The target was TsaE from Desulfobacterales, a protein involved in making the tRNA modification threonylcarbamoyladenosine. Its site combined a C-terminal helix with a neighbouring strand, loop and helix near the N-terminus, offering hydrophobic side chains bordered by charged ones.

Target sequence: MTTKISNWTIHTQSPEETVQLGNCIGKCLKPGQIVALIGDLGAGKTWLSRGIGTGLGILQNHHVHSPAFDLVHEHPGTIPMFHMDIYRLDDFSREDELWISEYLNSNTGVCVIEWANKFIKDILDEYLEIHLKTVDSNETERILTLISVGDKYTKLLENIKKEFTCEFLEKNR

The starting design was an 80-residue minibinder that met this site with its first two helices: SSSSKEELIELLKQLADAIFEESDEEGNELLDMVIAMGMAVMRSDKGVDTEPFKEFLENPNVSEEIKRLIRRILEVVESQ

Backbone model:
Amino acid sequence: MTTKISNWTIHTQSPEETVQLGNCIGKCLKPGQIVALIGDLGAGKTWLSRGIGTGLGILQNHHVHSPAFDLVHEHPGTIPMFHMDIYRLDDFSREDELWISEYLNSNTGVCVIEWANKFIKDILDEYLEIHLKTVDSNETERILTLISVGDKYTKLLENIKKEFTCEFLEKNR
Amino acid sequence: SSSSKEELIELLKQLADAIFEESDEEGNELLDMVIAMGMAVMRSDKGVDTEPFKEFLENPNVSEEIKRLIRRILEVVESQ
């Protein structure tokens, strides 16, 4: 049976809940998969990326930081995370396209791309797209919309929902 | 009360398990509501919204097992 989950919206009330969701995402990811994070500054992309890293098995004493001034940070672990921030790229140079493509086509790790809305549709056919929004009336609340782009990612999104449901309900007994 | 909270969480877990076994489109939408209710219950939010669950009781594509669990959840929520 094919159940297509193209869109899932969830509200988190704290950075800890956002990290928990990230952890569930990371546990479900496989080498070669791509996560595109879209959201304004301060929307929680770094918190979510930190959670994804823990789910991928990033070494516990390794800190996940936003790659604000570097284009790519490689985070070693059970499954390496290639953390990219393309915020400052108004135009891709030919060199930029080549090295980004090497990471995107790699099957050795997972790519997590911040500010992906600038270029993602021109470069990629399939990925997990995550929109993060703040809530004006609640400083710690975030709205996350997970969107599967492509058939491979529809199953991934289903698995993430299952993992989150089980962990959330069990952990808070 | 805390016993009602514990009972609701257990029922939500049973409902989630039933949804996972059936793996259909209606189950996917219902799972979104289970997650939302579970988070609200864990936060001790007042006025948990039950209306979305009631729609599934009238859906012929939803199994009787799932409907039974939904009815039980509604009973517990509405007894508060």

All structures and outcomes described here were predicted by computer, and none was checked by experiment. Each candidate was made from, and compared with, the working design, meaning the best design up to that point.

The first candidate carried L31I in binder helix 2, where the leucine lay against target K161 and T165. Predicted binding was essentially unchanged, and the leucine stayed. The isoleucine only grazed those two residues, and binder F20 lost its contact with target C166. A hydrophobic side chain of equal size apparently served about as well, despite the looser packing.

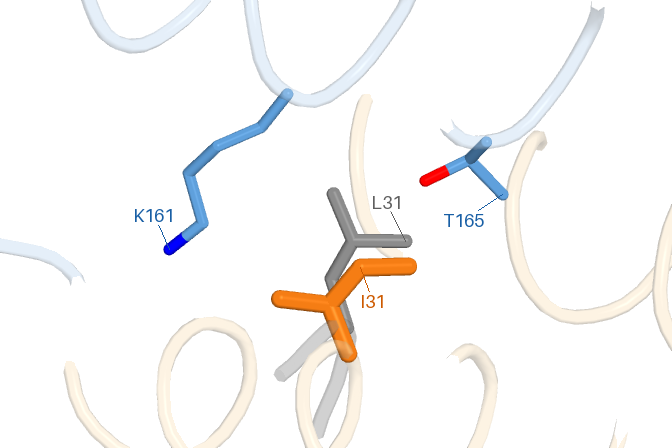
Binder L31I beside target K161 and T165, with the old side chain in gray, the new one in orange and target residues in blue. Throughout, dashed lines are the polar contacts of just the one model drawn; a bond that most other predictions lack is treated as absent in the text.

L12K put a lysine into binder helix 1, in place of a leucine that just brushed target L169. The modelled interface deteriorated sharply, and the binder could no longer be placed reliably. So slight a contact hardly explained the loss. The leucine may have supported the binder's own helix packing, where a charge would be costly.

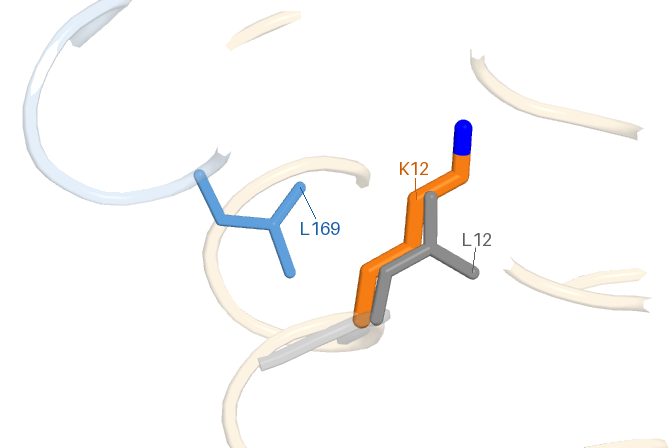
L12K near target L169, with the candidate superimposed on the working design's pose.

D32R reversed the charge of a helix 2 aspartate that formed a salt bridge with target K161. Predicted binding was greatly reduced, with no dependable arrangement of the complex. The likely reason was that an attraction to the lysine had become a repulsion between positive side chains.

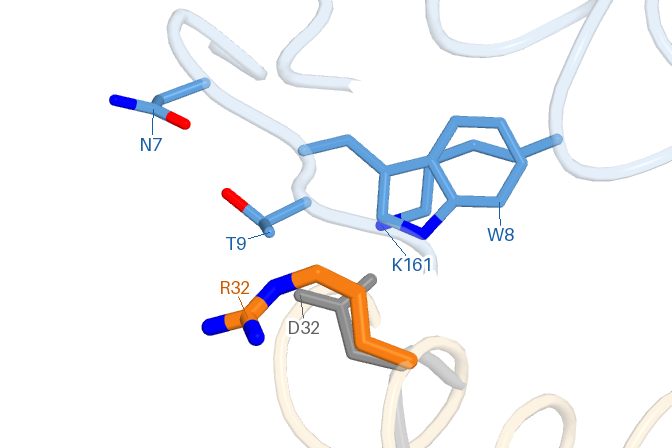
D32R overlaid on the working design's pose, with target N7, W8, T9 and K161.

The next candidate combined M42Y and R43T in helix 2. Binder M42 rested on target F168 and N172, while binder R43 hydrogen-bonded to the backbone of target H11, lay against Q13 and formed a salt bridge with E17. The pair was expected to hurt badly, and the binder's position became uncertain. Threonine was probably too short for the arginine's interactions, and tyrosine may have been too bulky, but the two effects could not be separated.

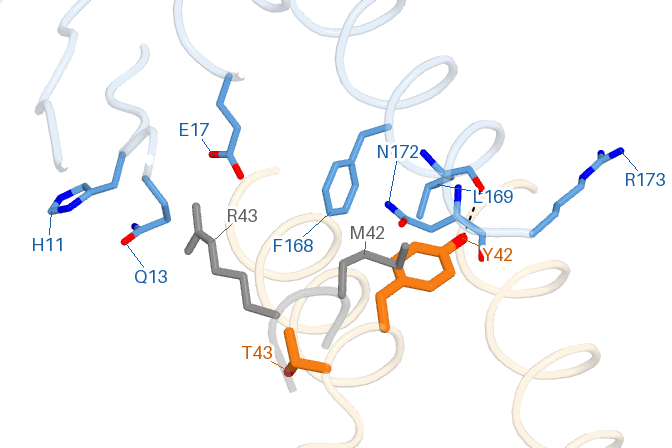
M42Y and R43T with target H11, Q13, E17, F168 and N172.

R43Q changed only the arginine, the binder's link to target H11, Q13 and E17. Predicted binding fell steeply, and no trustworthy complex emerged. Glutamine can donate hydrogen bonds but is shorter and uncharged, which suggested that polarity alone could not stand in for arginine's reach and positive charge.

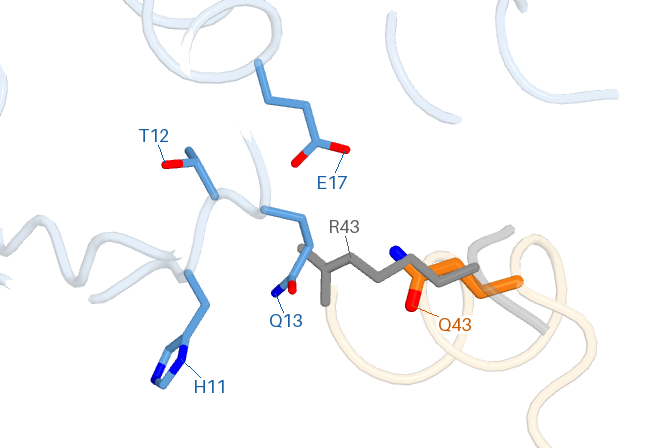
R43Q beside target H11, T12, Q13 and E17.

In helix 1, K13D replaced a lysine that touched target L169 and E170, formed a salt bridge with the latter and sat near the like charge of R173. Predicted binding stayed about level, so the replacement was not kept. The aspartate made only a glancing contact with L169. Relief from repulsion by R173 may have offset the lost salt bridge, or that bridge may have contributed little.

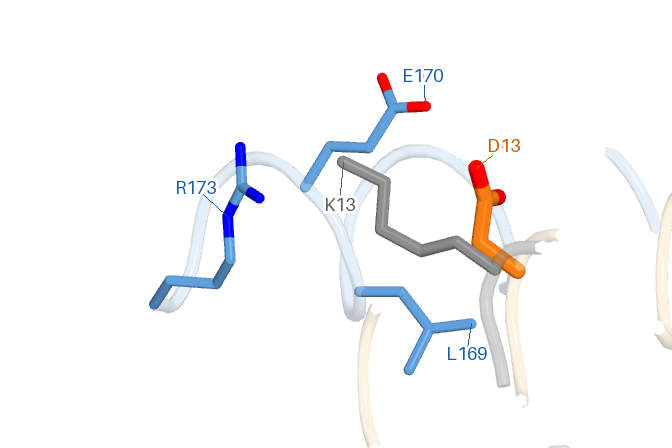
K13D with target L169, E170 and R173.

E25D shortened a helix 2 glutamate that had no persistent contact with the target. The modelled interface was neither better nor worse overall, and the glutamate remained. The aspartate brushed target K4, while contacts between binder F20 and target C166, and between binder L31 and target T165, dropped away. Keeping the same charge at a peripheral position probably mattered little.

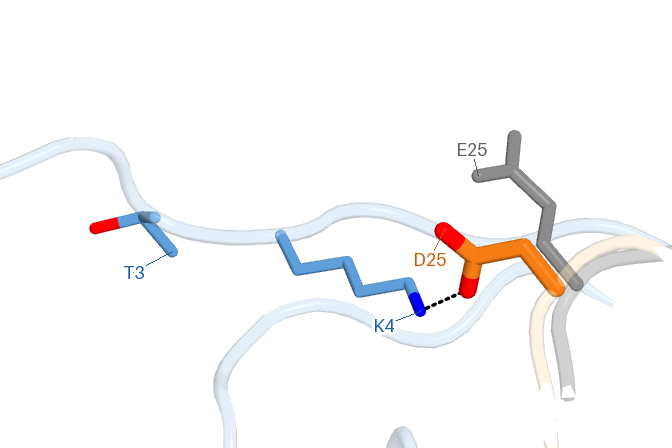
E25D near target T3 and K4.

F20N put a small polar side chain in helix 1, where the phenylalanine ring lay across target K162, T165 and C166. Predicted binding was reduced, and the placement of the binder was left in doubt. Asparagine presumably could not cover the nonpolar surface that the ring had occupied, including the hydrocarbon stem of the lysine.

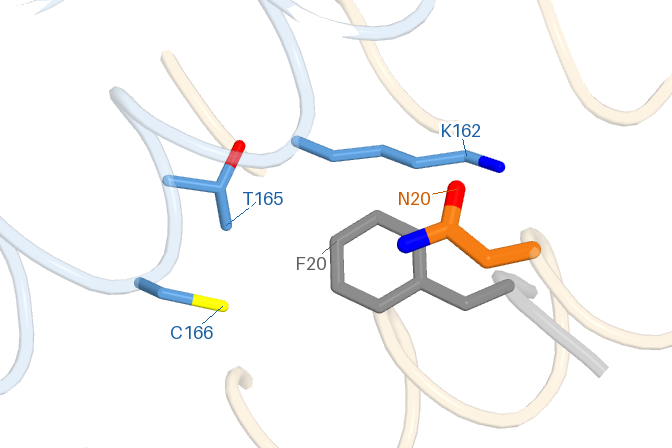
F20N facing target K162, T165 and C166.

With R43D, an acid replaced the binder arginine that engaged target H11, Q13 and E17. The modelled interface deteriorated severely, leaving no credible binding geometry. Aspartate would bring a negative charge toward E17 and lacks arginine's hydrogen-bond donors. As with glutamine, the result pointed to a need for a long, positive side chain.

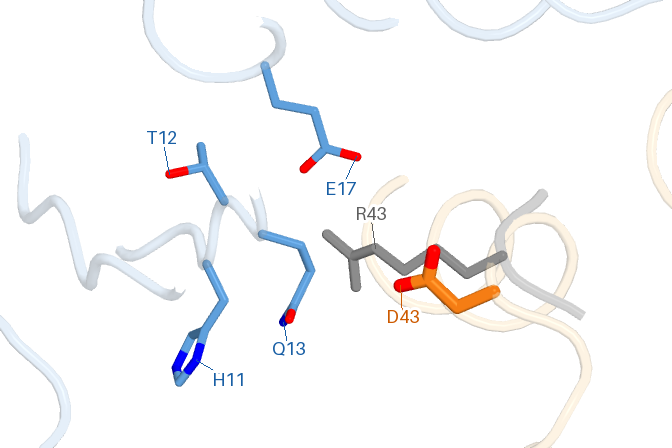
R43D superimposed on the working design's pose, with target H11, T12, Q13 and E17.

I35H altered a helix 2 isoleucine nestled against target W8 and F164. This replacement was expected to hurt greatly, and the complex could not be modelled with confidence. Although histidine is aromatic, its polar nitrogens need hydrogen-bond partners when buried, and this hydrophobic patch probably offered none.

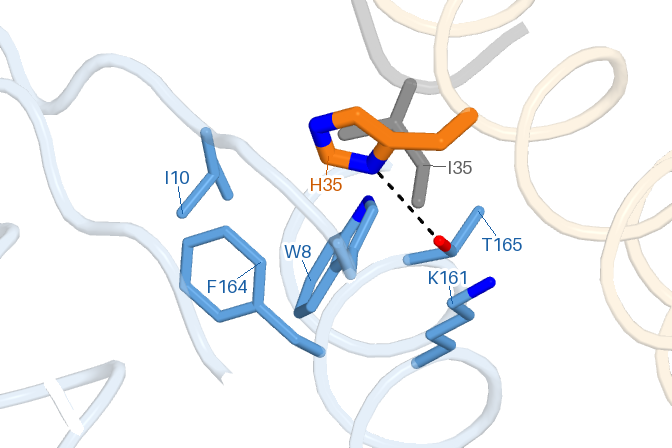
I35H among target W8, I10, K161, F164 and T165.

D24G removed a side chain from the loop between binder helices 1 and 2, where the aspartate had no lasting hold on the target. Predicted binding was effectively unchanged, and the glycine was not adopted. It found no stable partner either, suggesting that the interface depended little on this side chain.

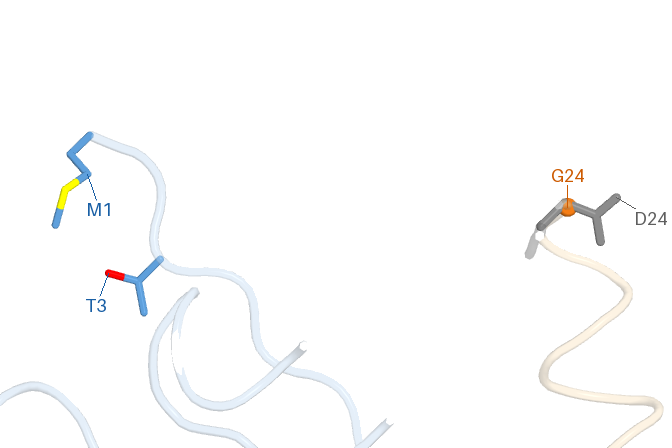
D24G near target M1 and T3.

F20Y added a hydroxyl to the binder ring that contacted target K162, T165 and C166. The modelled interface deteriorated. Tyrosine stayed against K162 and hydrogen-bonded to its backbone, but no longer lay on T165 or C166, and binder L31 also lost T165. Accommodating the hydroxyl may have shifted the ring, costing more in packing than the hydrogen bond returned.

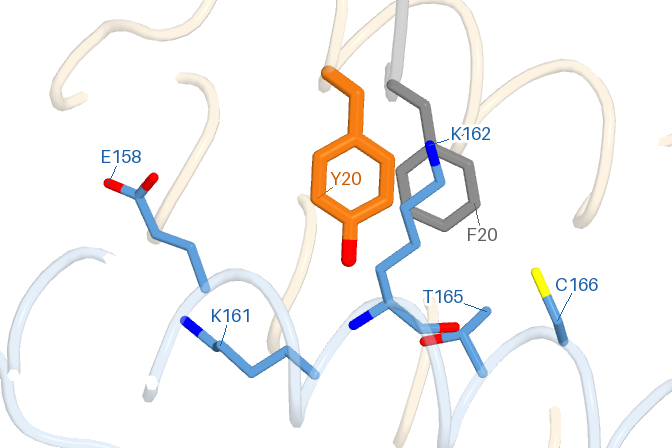
F20Y with target E158, K161, K162, T165 and C166.

D32I exchanged the binder aspartate paired with target K161 for a branched hydrophobic residue. Predicted binding dropped heavily, and the binder had no well-defined position. Since a neutral replacement fared very poorly, as the positive one had, loss of the salt bridge seemed a better common explanation than repulsion alone.

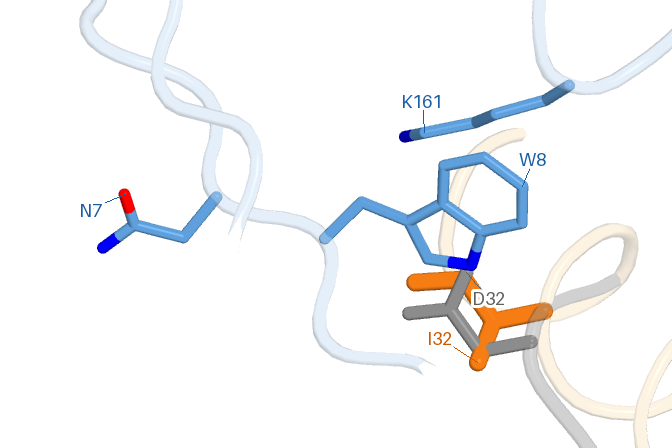
D32I beside target N7, W8 and K161.

K13R kept the positive charge of the binder lysine that lay against target L169, paired with E170 and sat close to R173. Predicted binding was improved, and this candidate became the working design. The arginine still touched L169 and E170 and added a hydrogen bond to the L169 backbone, while binder L12 settled against L169. The salt bridge was absent and R173 remained nearby, so the gain plausibly came from hydrogen bonding and closer packing.

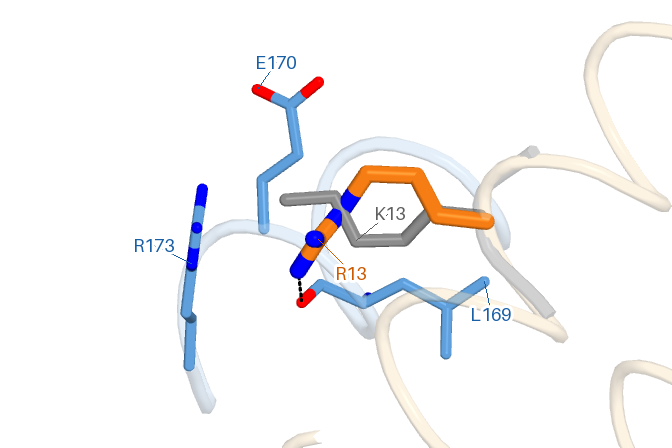
K13R with target L169, E170 and R173.

On that background, M42V shortened the helix 2 methionine resting on target F168 and N172. The modelled interface improved, and the valine was carried forward with R13. It kept both contacts, and binder R13 gained a salt bridge with target E170, although binder I9 and L12 lost their packing against target L169. The contacts did not clearly explain the gain, but a compact side chain may have filled the space with less flexibility to give up.

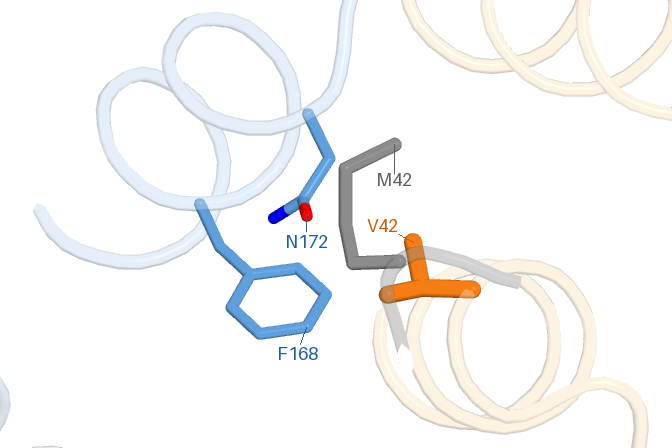
M42V against target F168 and N172.

F20Y was then tried in this working design, where the phenylalanine touched target K162 and C166. Predicted binding was reduced, and phenylalanine was retained. The tyrosine contacted only K162. Losing C166 in both backgrounds supported the idea that the unsubstituted ring fitted this part of the target helix better.

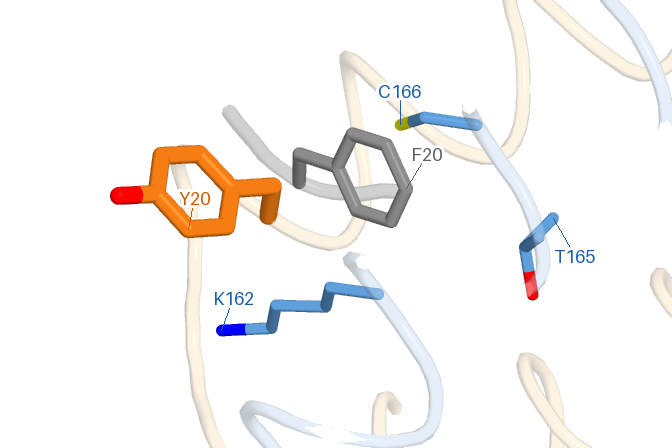
F20Y beside target K162, T165 and C166.

I35L moved the branch point of a binder side chain that by then contacted target W8, K161, F164 and T165. The replacement was expected to help, and it joined R13 and V42 in the working design. Leucine traded K161 for F168 and kept the other contacts, while binder I9 and L12 regained target L169. Its shape probably fitted the aromatic cluster better while preserving the nonpolar character that histidine lacked.

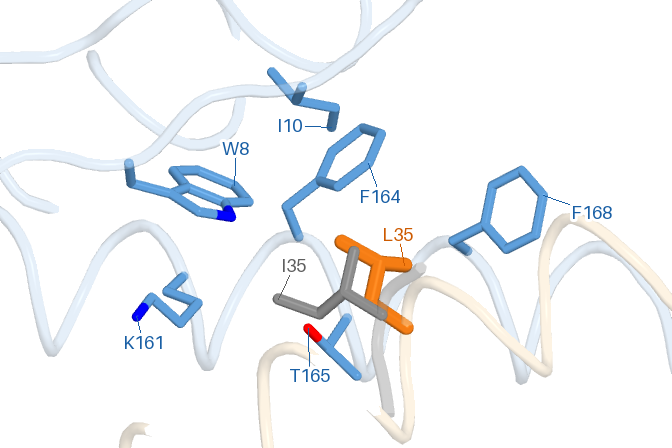
I35L among target W8, I10, K161, F164, T165 and F168.

Another candidate paired S23D with L31I. Binder S23, in the loop, had no regular target partner, and binder L31 now lay against target K161, K162 and T165. Predicted binding was improved, and both replacements were kept. D23 formed salt bridges with target K155 and K162, while I31 retained the leucine's partners. Binder I19 gained packing and N28 a hydrogen bond with target K162, binder V34 met target T165, and binder I9 lost target L169. The new charge pairing was a plausible cause, as L31I alone had been neutral earlier, but that was in a different background and S23D was never tried alone.

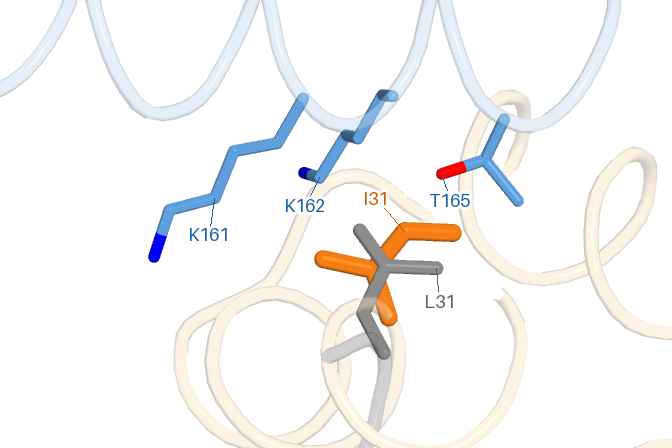
L31I with target K161, K162 and T165.

This last candidate was the best overall. It carried K13R, S23D, L31I, I35L and M42V, and its modelled interface was both confidently predicted and far better than that of the starting design.

Final sequence: SSSSKEELIELLRQLADAIFEEDDEEGNELIDMVLAMGMAVVRSDKGVDTEPFKEFLENPNVSEEIKRLIRRILEVVESQ

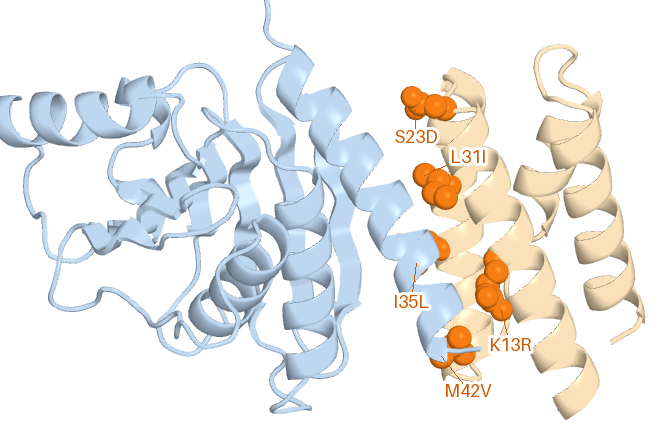
The whole final complex, with the target in pale blue, the binder in pale orange and side chains that differ from the start as orange spheres.

Taken together, the predictions favored a hydrophobic face on binder helix 2, flanked by complementary charges. Leucine was preferred at binder position 35, against target W8, F164, T165 and F168, and compact valine at 42, against F168 and N172. Between them binder M39, which was never varied, covered target I10, F164 and F168. Position 31 accepted leucine or isoleucine. On helix 1, the favored residues were phenylalanine at 20, against target K162 and C166, and arginine at 13, beside L169 and E170.

Among the charges, the predictions strongly favored keeping binder R43 for target H11, Q13 and E17, and binder D32 for target K161. An aspartate at binder position 23, facing target K155 and K162, was favored in combination with I31, whereas the replacements tried at 24 and 25 made little difference. The binder changes to avoid, by these predictions, were neutralizing or reversing the charge at 32 or 43, putting lysine at 12 or histidine at 35, and making position 20 more polar, even by a single hydroxyl.